Antibody edits at the surface of EthD

The target is ethyl tert-butyl ether degradation protein EthD from Hypocreomycetidae: MTTTVTVSYESGPKFDIDYYVTKHFAIVEEKWGPLGLLSWEVLQFDEGQQYQVQAILRWKSTEAFEAASANPVTQEVIADVANFTTAKPIFIKGKSAGASSAKL

The starting antibody Fv, with VH and VL each numbered sequentially: VH: QVQLQQPGAELVKPGASVKLSCKASGYDFDYYFMHWVKQRPGRGLEWIGRIIEIFGVTKYNEKFKSKATLTVDKPSSTAYMQLSSLTSEDSAVYYCARGNNENFAGMDYWGQGTTVTVSS VL: QAVVTQESALTTSPGETVTLTCRSSTGAVTDDNGPNWVQEKPDHLFTGLIGGTSNRFPGVPARFSGSLIGNKAALTITGAQTEDEAIYFCALKYNGVWVFGGGTKLTVL

Co-folded model of the target and the binder:
Amino acid sequence: MTTTVTVSYESGPKFDIDYYVTKHFAIVEEKWGPLGLLSWEVLQFDEGQQYQVQAILRWKSTEAFEAASANPVTQEVIADVANFTTAKPIFIKGKSAGASSAKL
Amino acid sequence: QVQLQQPGAELVKPGASVKLSCKASGYDFDYYFMHWVKQRPGRGLEWIGRIIEIFGVTKYNEKFKSKATLTVDKPSSTAYMQLSSLTSEDSAVYYCARGNNENFAGMDYWGQGTTVTVSS
Amino acid sequence: QAVVTQESALTTSPGETVTLTCRSSTGAVTDDNGPNWVQEKPDHLFTGLIGGTSNRFPGVPARFSGSLIGNKAALTITGAQTEDEAIYFCALKYNGVWVFGGGTKLTVL
Repeated sequence: MTTTVTVSYESGPKFDIDYYVTKHFAIVEEKWGPLGLLSWEVLQFDEGQQYQVQAILRWKSTEAFEAASANPVTQEVIADVANFTTAKPIFIKGKSAGASSAKL
Repeated sequence: QVQLQQPGAELVKPGASVKLSCKASGYDFDYYFMHWVKQRPGRGLEWIGRIIEIFGVTKYNEKFKSKATLTVDKPSSTAYMQLSSLTSEDSAVYYCARGNNENFAGMDYWGQGTTVTVSS
Repeated sequence: QAVVTQESALTTSPGETVTLTCRSSTGAVTDDNGPNWVQEKPDHLFTGLIGGTSNRFPGVPARFSGSLIGNKAALTITGAQTEDEAIYFCALKYNGVWVFGGGTKLTVL
């Protein structure tokens, strides 16, 4: 069963969005793709909000994400955060509780 | 300079719960693991579990899965272990120990331990 | 239900080389078990020495080294000192679950 992990960054600190979307996510795909990461999407929020950026990560299973979190290659993903922000990533795991099957 | 500060003692009644704290300083709390270990006299050390602080991901020794709950409070750099439904078998010294996140290579810095006494 | 076994006690002298071992009931110890060596001194003073088989933690004296010897993890103290008198635990991980050995009391006379 697939699981979703959001990664949020608080507003205030500088955030290099171009590095994040291109260079950081190249590393994420290289390191976490083989471990069960299926897809990602990055949202850049409007000014004045509590959070400025959020990544939405789809994993093939909760077990895959938890194994990846303990894998030594994950240190390389986490260490790269300093290259685009001083904000700390906030990871929240969830399951889909509902979705529309058609446009509204 | 790395320090893990734990309260020295907790006296609790059977059937109650206790929440043990471990306040970290001298390093970037979010980028490490926190392990919890039980020591009883003559019984050696038992690993209870660990939490990967940045992800909130836990792993438990099966023996302790229904006994212990591991959490963190990142703003205060504090790890917690709640022990539930206490019995005399839970009387022990409980340590927190930092995981070295280089290759996830075990426990490097240890707290001084909290002595939990479960008495009627 | 792995059992991790260590010598219960060893005696050495200052300047001597001593090796402590750590055996797994499930088979040969490998790097996948991530052997971790921890020193206990009085009063409940625990210090990590070695992780990941051979990686010495920062600040640990160079006389401590970790390895795999035969089917066991090993902690070698090259040139033991009187302050090395302590109890030494090894821990091995099995699919992310750690198991401690019973500890070796090292006496330095």

None of these binders has been made or tested; structures and binding effects alike are predictions.

The first mutant has phenylalanine in place of VH Arg50, which grazes target Ala70, and tryptophan in place of VH Ile54, which rests on target Ile78 and Phe91. Predicted binding heads sharply downward, so the starting Fv remains the working design. No reliable pose emerges. The indole may be too bulky, but removing the arginine could matter as much.

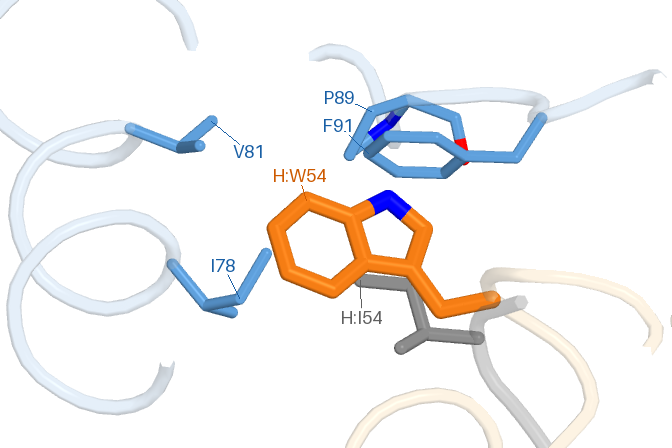
Tryptophan at VH 54, overlaid on the earlier pose near target Ile78 and Phe91, with the old side chain gray, the new one orange and target residues blue. Each close-up shows one of several predicted models, with close polar atoms joined by dashes; the discussion ignores those that don't recur across predictions.

Next come arginine in place of VH Phe55 and alanine in place of VH Glu102. The phenyl ring lies against target Trp32, Phe65, Ser69, Thr74, Ile78 and Phe91, while the glutamate only brushes target Gln75. Predicted affinity goes far down, and the complex has no dependable arrangement. I suspect the cost of putting a charge into a largely hydrophobic pocket, though the edits are not separated.

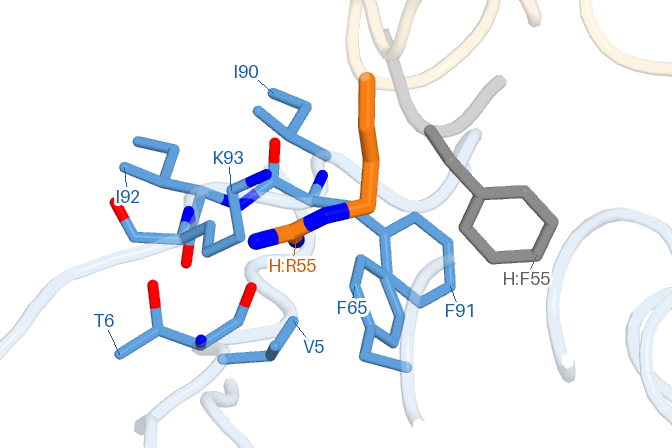
Arginine at VH 55, overlaid on the earlier pose near target Phe65 and Phe91.

Valine in place of VH Asn103 alters a residue that just reaches target Pro72. This mutant is expected to bind much as before and is not kept. The valine finds no lasting contact, so the position seems peripheral.

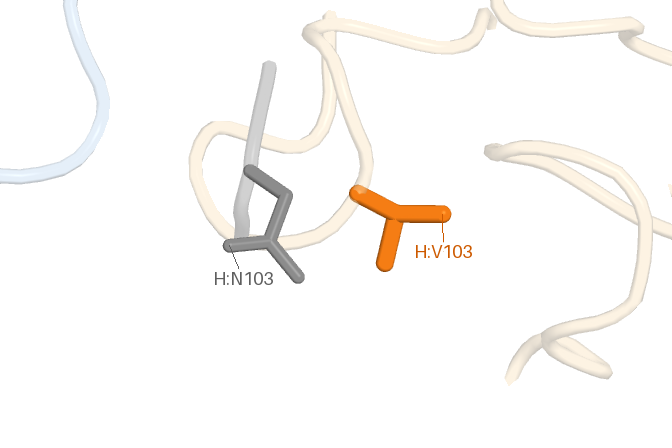
Valine at VH 103, with the earlier binder overlaid on the new pose and no target residue close enough to draw.

Now we have tyrosine in place of VH Phe104, which leans on target Ala70, Asn71 and Pro72, and aspartate in place of VL Asn95, which has no stable target contact. Modelled binding is improved, and this becomes the working design. Neither new residue holds on to the target, and VH Val57 loses its contact with target Phe65, so the contacts do not explain the gain.

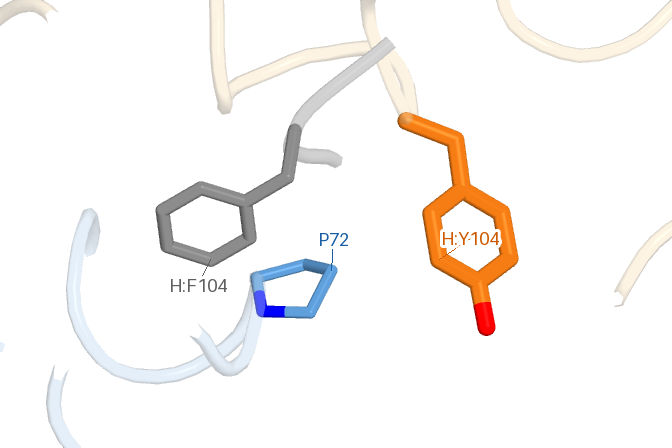
Tyrosine at VH 104 near target Pro72, with the earlier binder overlaid on the new pose.

Glutamine in place of VH Asp30, which forms a salt bridge with target Lys88, comes with histidine in place of VH Val57, which touches target Glu66. Introducing the pair greatly decreases predicted affinity, and it is dropped. With no trustworthy pose, either the lost charge or the larger, more polar ring could be responsible.

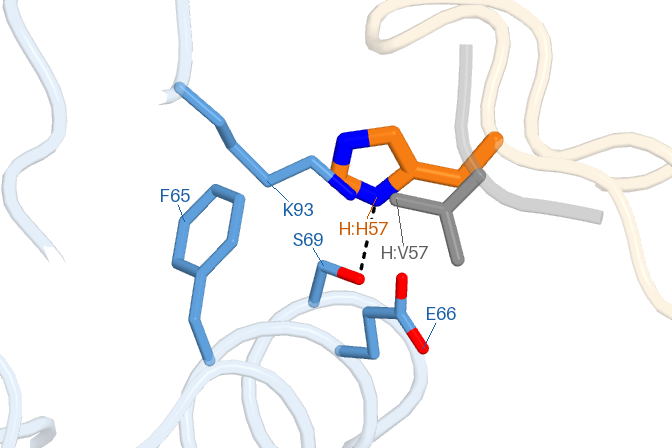
Histidine at VH 57 near target Phe65, Glu66 and Ser69.

Another mutant carries aspartate in place of VL Gly96 and arginine in place of VL Trp98, neither of which steadily contacts the target. These edits push computed binding upward, and both join the working design. VL Asp96 skims target Ala70, VL Arg98 stays clear, and VH Asn101 now packs against target Pro72. The effect may be indirect, with the VL loop repositioning the neighbouring CDR-H3.

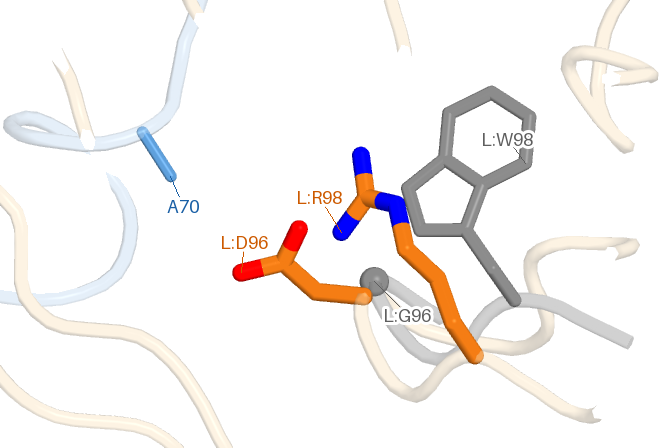
Aspartate at VL 96 and arginine at VL 98, with target Ala70.

Threonine in place of VH Ile54 is paired with leucine in place of VH Asn101. The isoleucine covers target Ile78, Pro89 and Phe91; the asparagine touches target Pro72 and hydrogen-bonds to the backbone of target Ala70. The predicted direction is steeply downward, and neither edit stays. Threonine retains only Phe91, while leucine meets target Ala70, Thr74 and Gln75 but lacks the hydrogen bond. Both losses plausibly contribute.

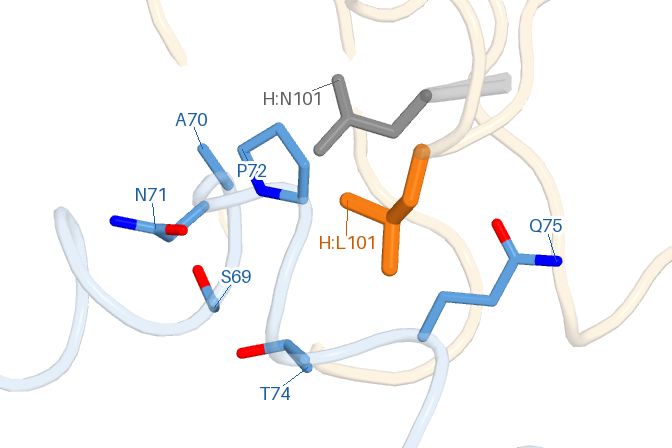
Leucine at VH 101 beside target Ala70, Thr74 and Gln75.

Tyrosine in place of VH Phe55 adds just a hydroxyl to the ring seated among target Trp32, Phe65, Ile78 and Phe91. Predicted affinity falls a long way, with no convincing pose, and phenylalanine is retained. As a lone edit this is telling: the pocket probably offers neither room nor a partner for a polar group, which fits the arginine result too.

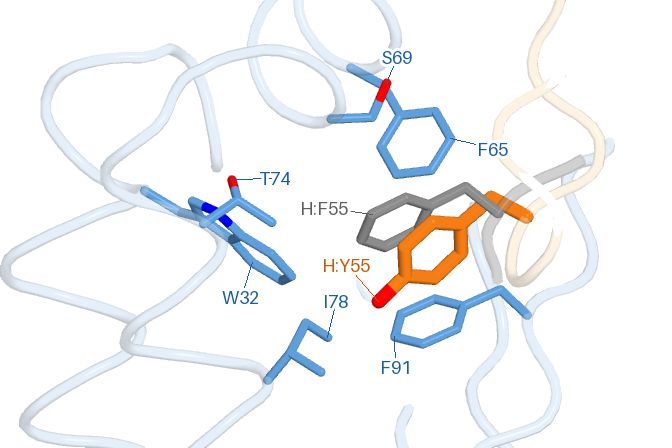
Tyrosine at VH 55, overlaid on the earlier pose among target Trp32, Phe65, Ile78 and Phe91.

Glutamine in place of VH Asp30, the partner of target Lys88, returns with lysine in place of VH Glu102, which now rests on target Gln75. The Fv is expected to bind about as before, and the working design is unchanged. Glutamine still lies along Lys88 without the salt bridge, and the new lysine makes no persistent contact. That bridge looks dispensable, shifting suspicion for the earlier drop toward histidine at VH 57.

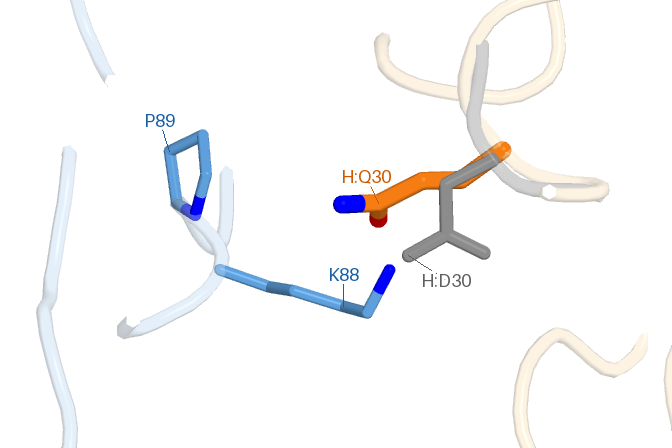
Glutamine at VH 30 beside target Lys88 and Pro89.

Then comes tyrosine in place of VH Asn101, the residue that touches target Pro72 and bonds to the target Ala70 backbone. Modelled binding is improved, and the edit is carried forward. The tyrosine hydrogen-bonds to the backbone of target Ser69 and spreads across target Ala70, Asn71, Pro72, Thr74, Gln75 and Ile78. It likely succeeds by combining broad packing with a polar anchor, which leucine could not supply.

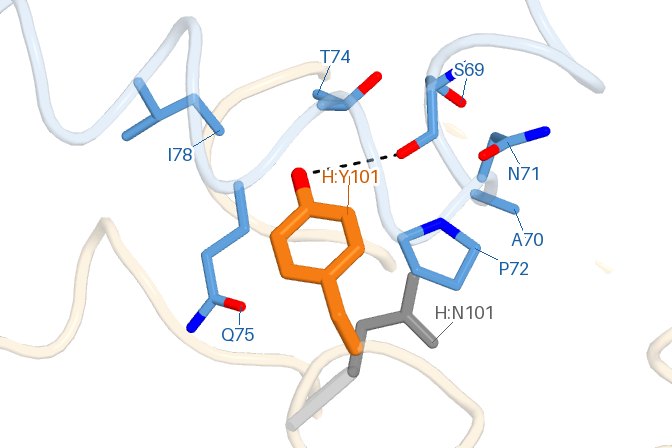
Tyrosine at VH 101 among target Ser69, Ala70, Pro72, Gln75 and Ile78.

Valine in place of VH Ile52, which sits on target Ser69 and Ala70, accompanies threonine in place of VH Tyr101, with its wide footprint. Together they greatly decrease predicted affinity and are discarded. No pose is well defined. Both side chains shrink, presumably leaving the same stretch of target poorly covered.

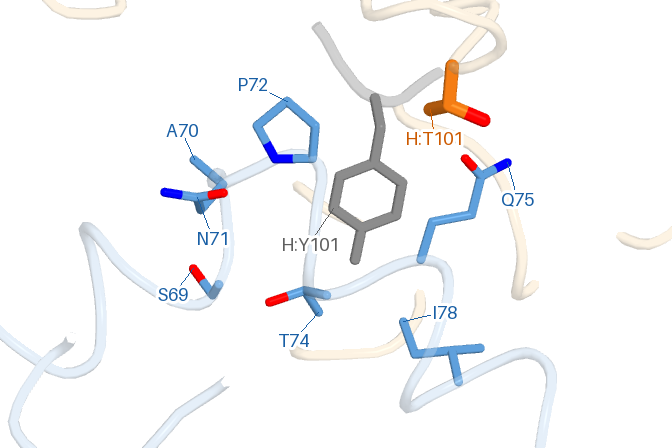
Threonine at VH 101, overlaid on the earlier pose near target Ser69, Ala70 and Pro72.

Tryptophan in place of VH Asp30 removes the carboxylate paired with target Lys88. This moves computed binding essentially nowhere, so aspartate stays. The indole lies against the lysine, as glutamine did, suggesting a tolerant rim position.

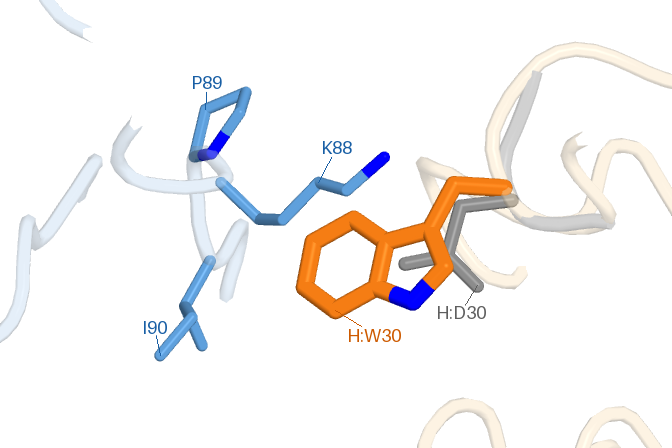
Tryptophan at VH 30 near target Lys88, Pro89 and Ile90.

The next mutant has leucine in place of VH Ile54, now touching target Pro89 and Phe91, and aspartate in place of VH Tyr101, which spans target residues from Ser69 to Ile78. The predicted trend is downward, and the mutant is set aside. Leucine trades Pro89 for Ile78, while aspartate loses the hydrogen bond and merely grazes target Ala70 and Pro72. VH Glu102 picks up target Gln75, but VH Phe55 slips off target Trp32 and VH Asp30 packs less against target Lys88. The missing ring is the likelier cause.

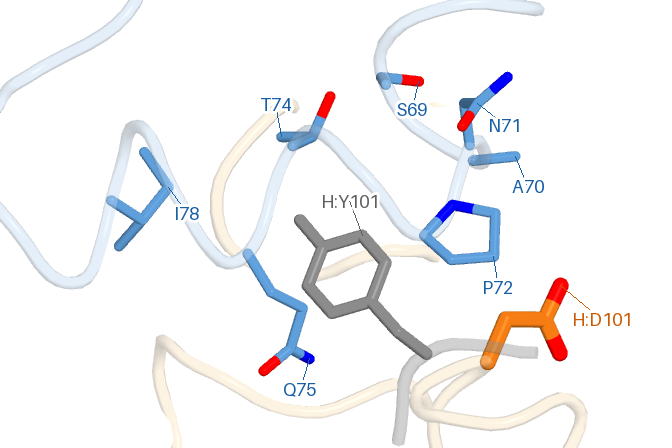
Aspartate at VH 101 near target Ala70 and Pro72.

Methionine in place of VH Ile52, over target Ser69 and Ala70, is combined with phenylalanine in place of VH Asn103, at the edge of target Pro72. Predicted affinity goes far down, and neither is kept. Methionine touches the same two residues, phenylalanine has no regular partner, and VH Tyr101 loses target Asn71. These small shifts hardly account for so large a drop.

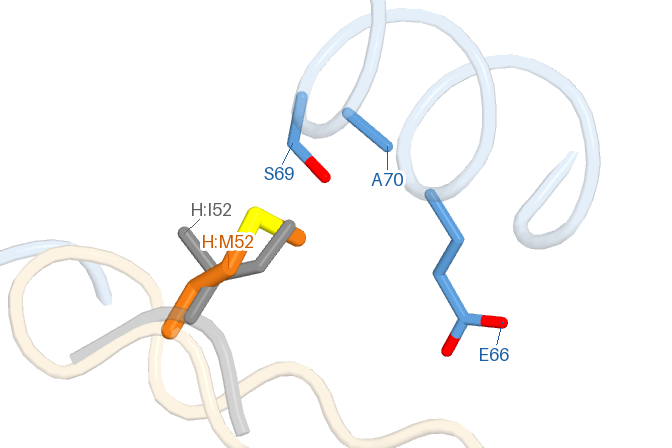
Methionine at VH 52 near target Glu66, Ser69 and Ala70.

Aspartate in place of VH Tyr31, which leans on target Ile78, comes with proline in place of VH Ile54, over target Pro89 and Phe91. This Fv is expected to bind far more loosely, has no credible pose and is left behind. A charge probably suits Ile78 poorly, and proline may distort the loop carrying VH Phe55.

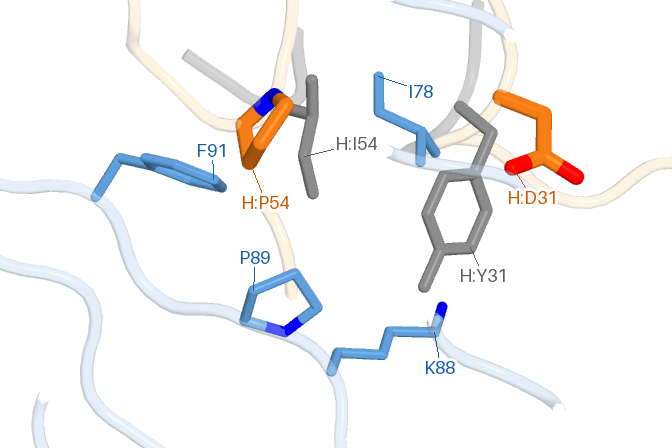
Proline at VH 54 and aspartate at VH 31, overlaid on the earlier pose near target Ile78, Pro89 and Phe91.

Glycine in place of VH Asp28 removes a salt bridge to target Lys88, while arginine in place of VH Ile52 changes the contact with target Ser69 and Ala70. Modelled binding is severely impaired, the pose is uncertain, and the working design stands. Arginine may crowd a closely fitted site, though the glycine could share responsibility.

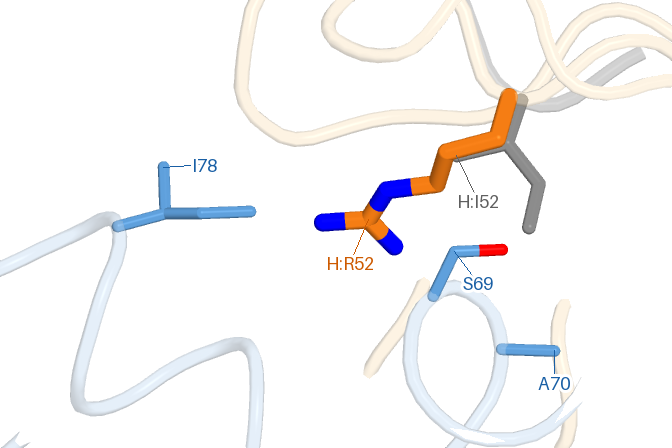
Arginine at VH 52 near target Ser69, Ala70 and Ile78.

Histidine in place of VH Phe55, in the target's aromatic pocket, is paired with leucine in place of VL Asp96, which skims target Ala70. Introducing them sharply decreases predicted affinity, leaving no reliable pose, and both are dropped. A polar ring would fit the pattern at VH 55, although the VL edit is not tested alone.

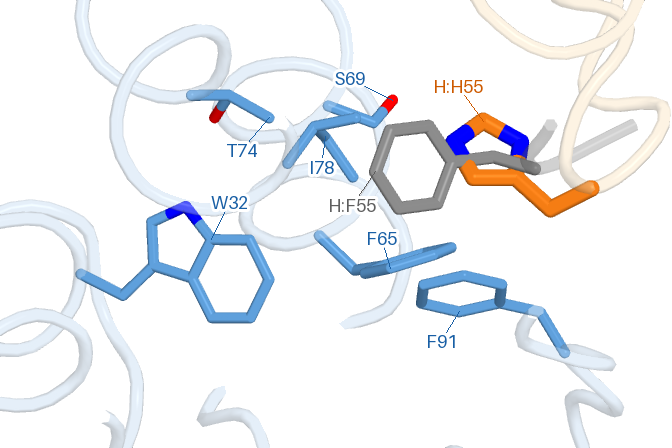
Histidine at VH 55 among target Trp32, Phe65, Ile78 and Phe91.

The best design overall carries VH Tyr101 and Tyr104 with VL Asp95, Asp96 and Arg98. It is predicted to bind far better than the start, with a confidently modelled interface: VH: QVQLQQPGAELVKPGASVKLSCKASGYDFDYYFMHWVKQRPGRGLEWIGRIIEIFGVTKYNEKFKSKATLTVDKPSSTAYMQLSSLTSEDSAVYYCARGNYENYAGMDYWGQGTTVTVSS VL: QAVVTQESALTTSPGETVTLTCRSSTGAVTDDNGPNWVQEKPDHLFTGLIGGTSNRFPGVPARFSGSLIGNKAALTITGAQTEDEAIYFCALKYDDVRVFGGGTKLTVL

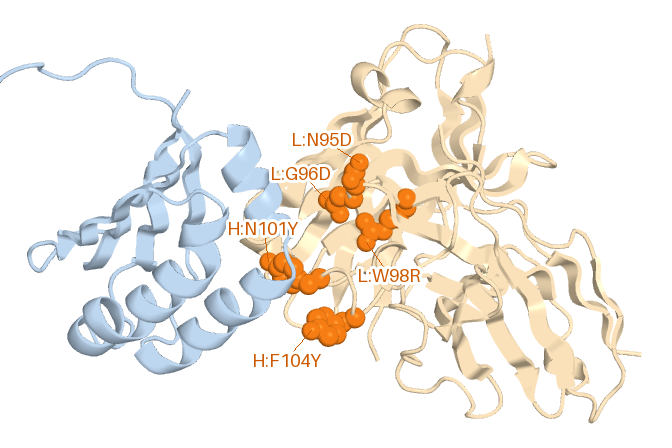
The whole final complex, with the target pale blue, the binder pale orange and side chains that differ from the start as orange spheres.

The predictions favor two aromatic anchors: phenylalanine at VH 55, in the pocket lined by target Trp32, Phe65, Ile78 and Phe91, and tyrosine at VH 101, covering the surface around target Pro72 while bonding to the target Ser69 backbone. Around them they favor isoleucines at VH 52 and 54, valine at VH 57 and tyrosine at VH 31, although these were only changed in pairs with other edits. VH Asp28 and Asp30 complement target Lys88, but VH 30 tolerates neutral replacements. The retained VL edits and VH Tyr104 appear to help only as pairs tested, with little direct contact. Avoid polar or charged groups at VH 55, small side chains at VH 101, and changes of shape at VH 52 and 54.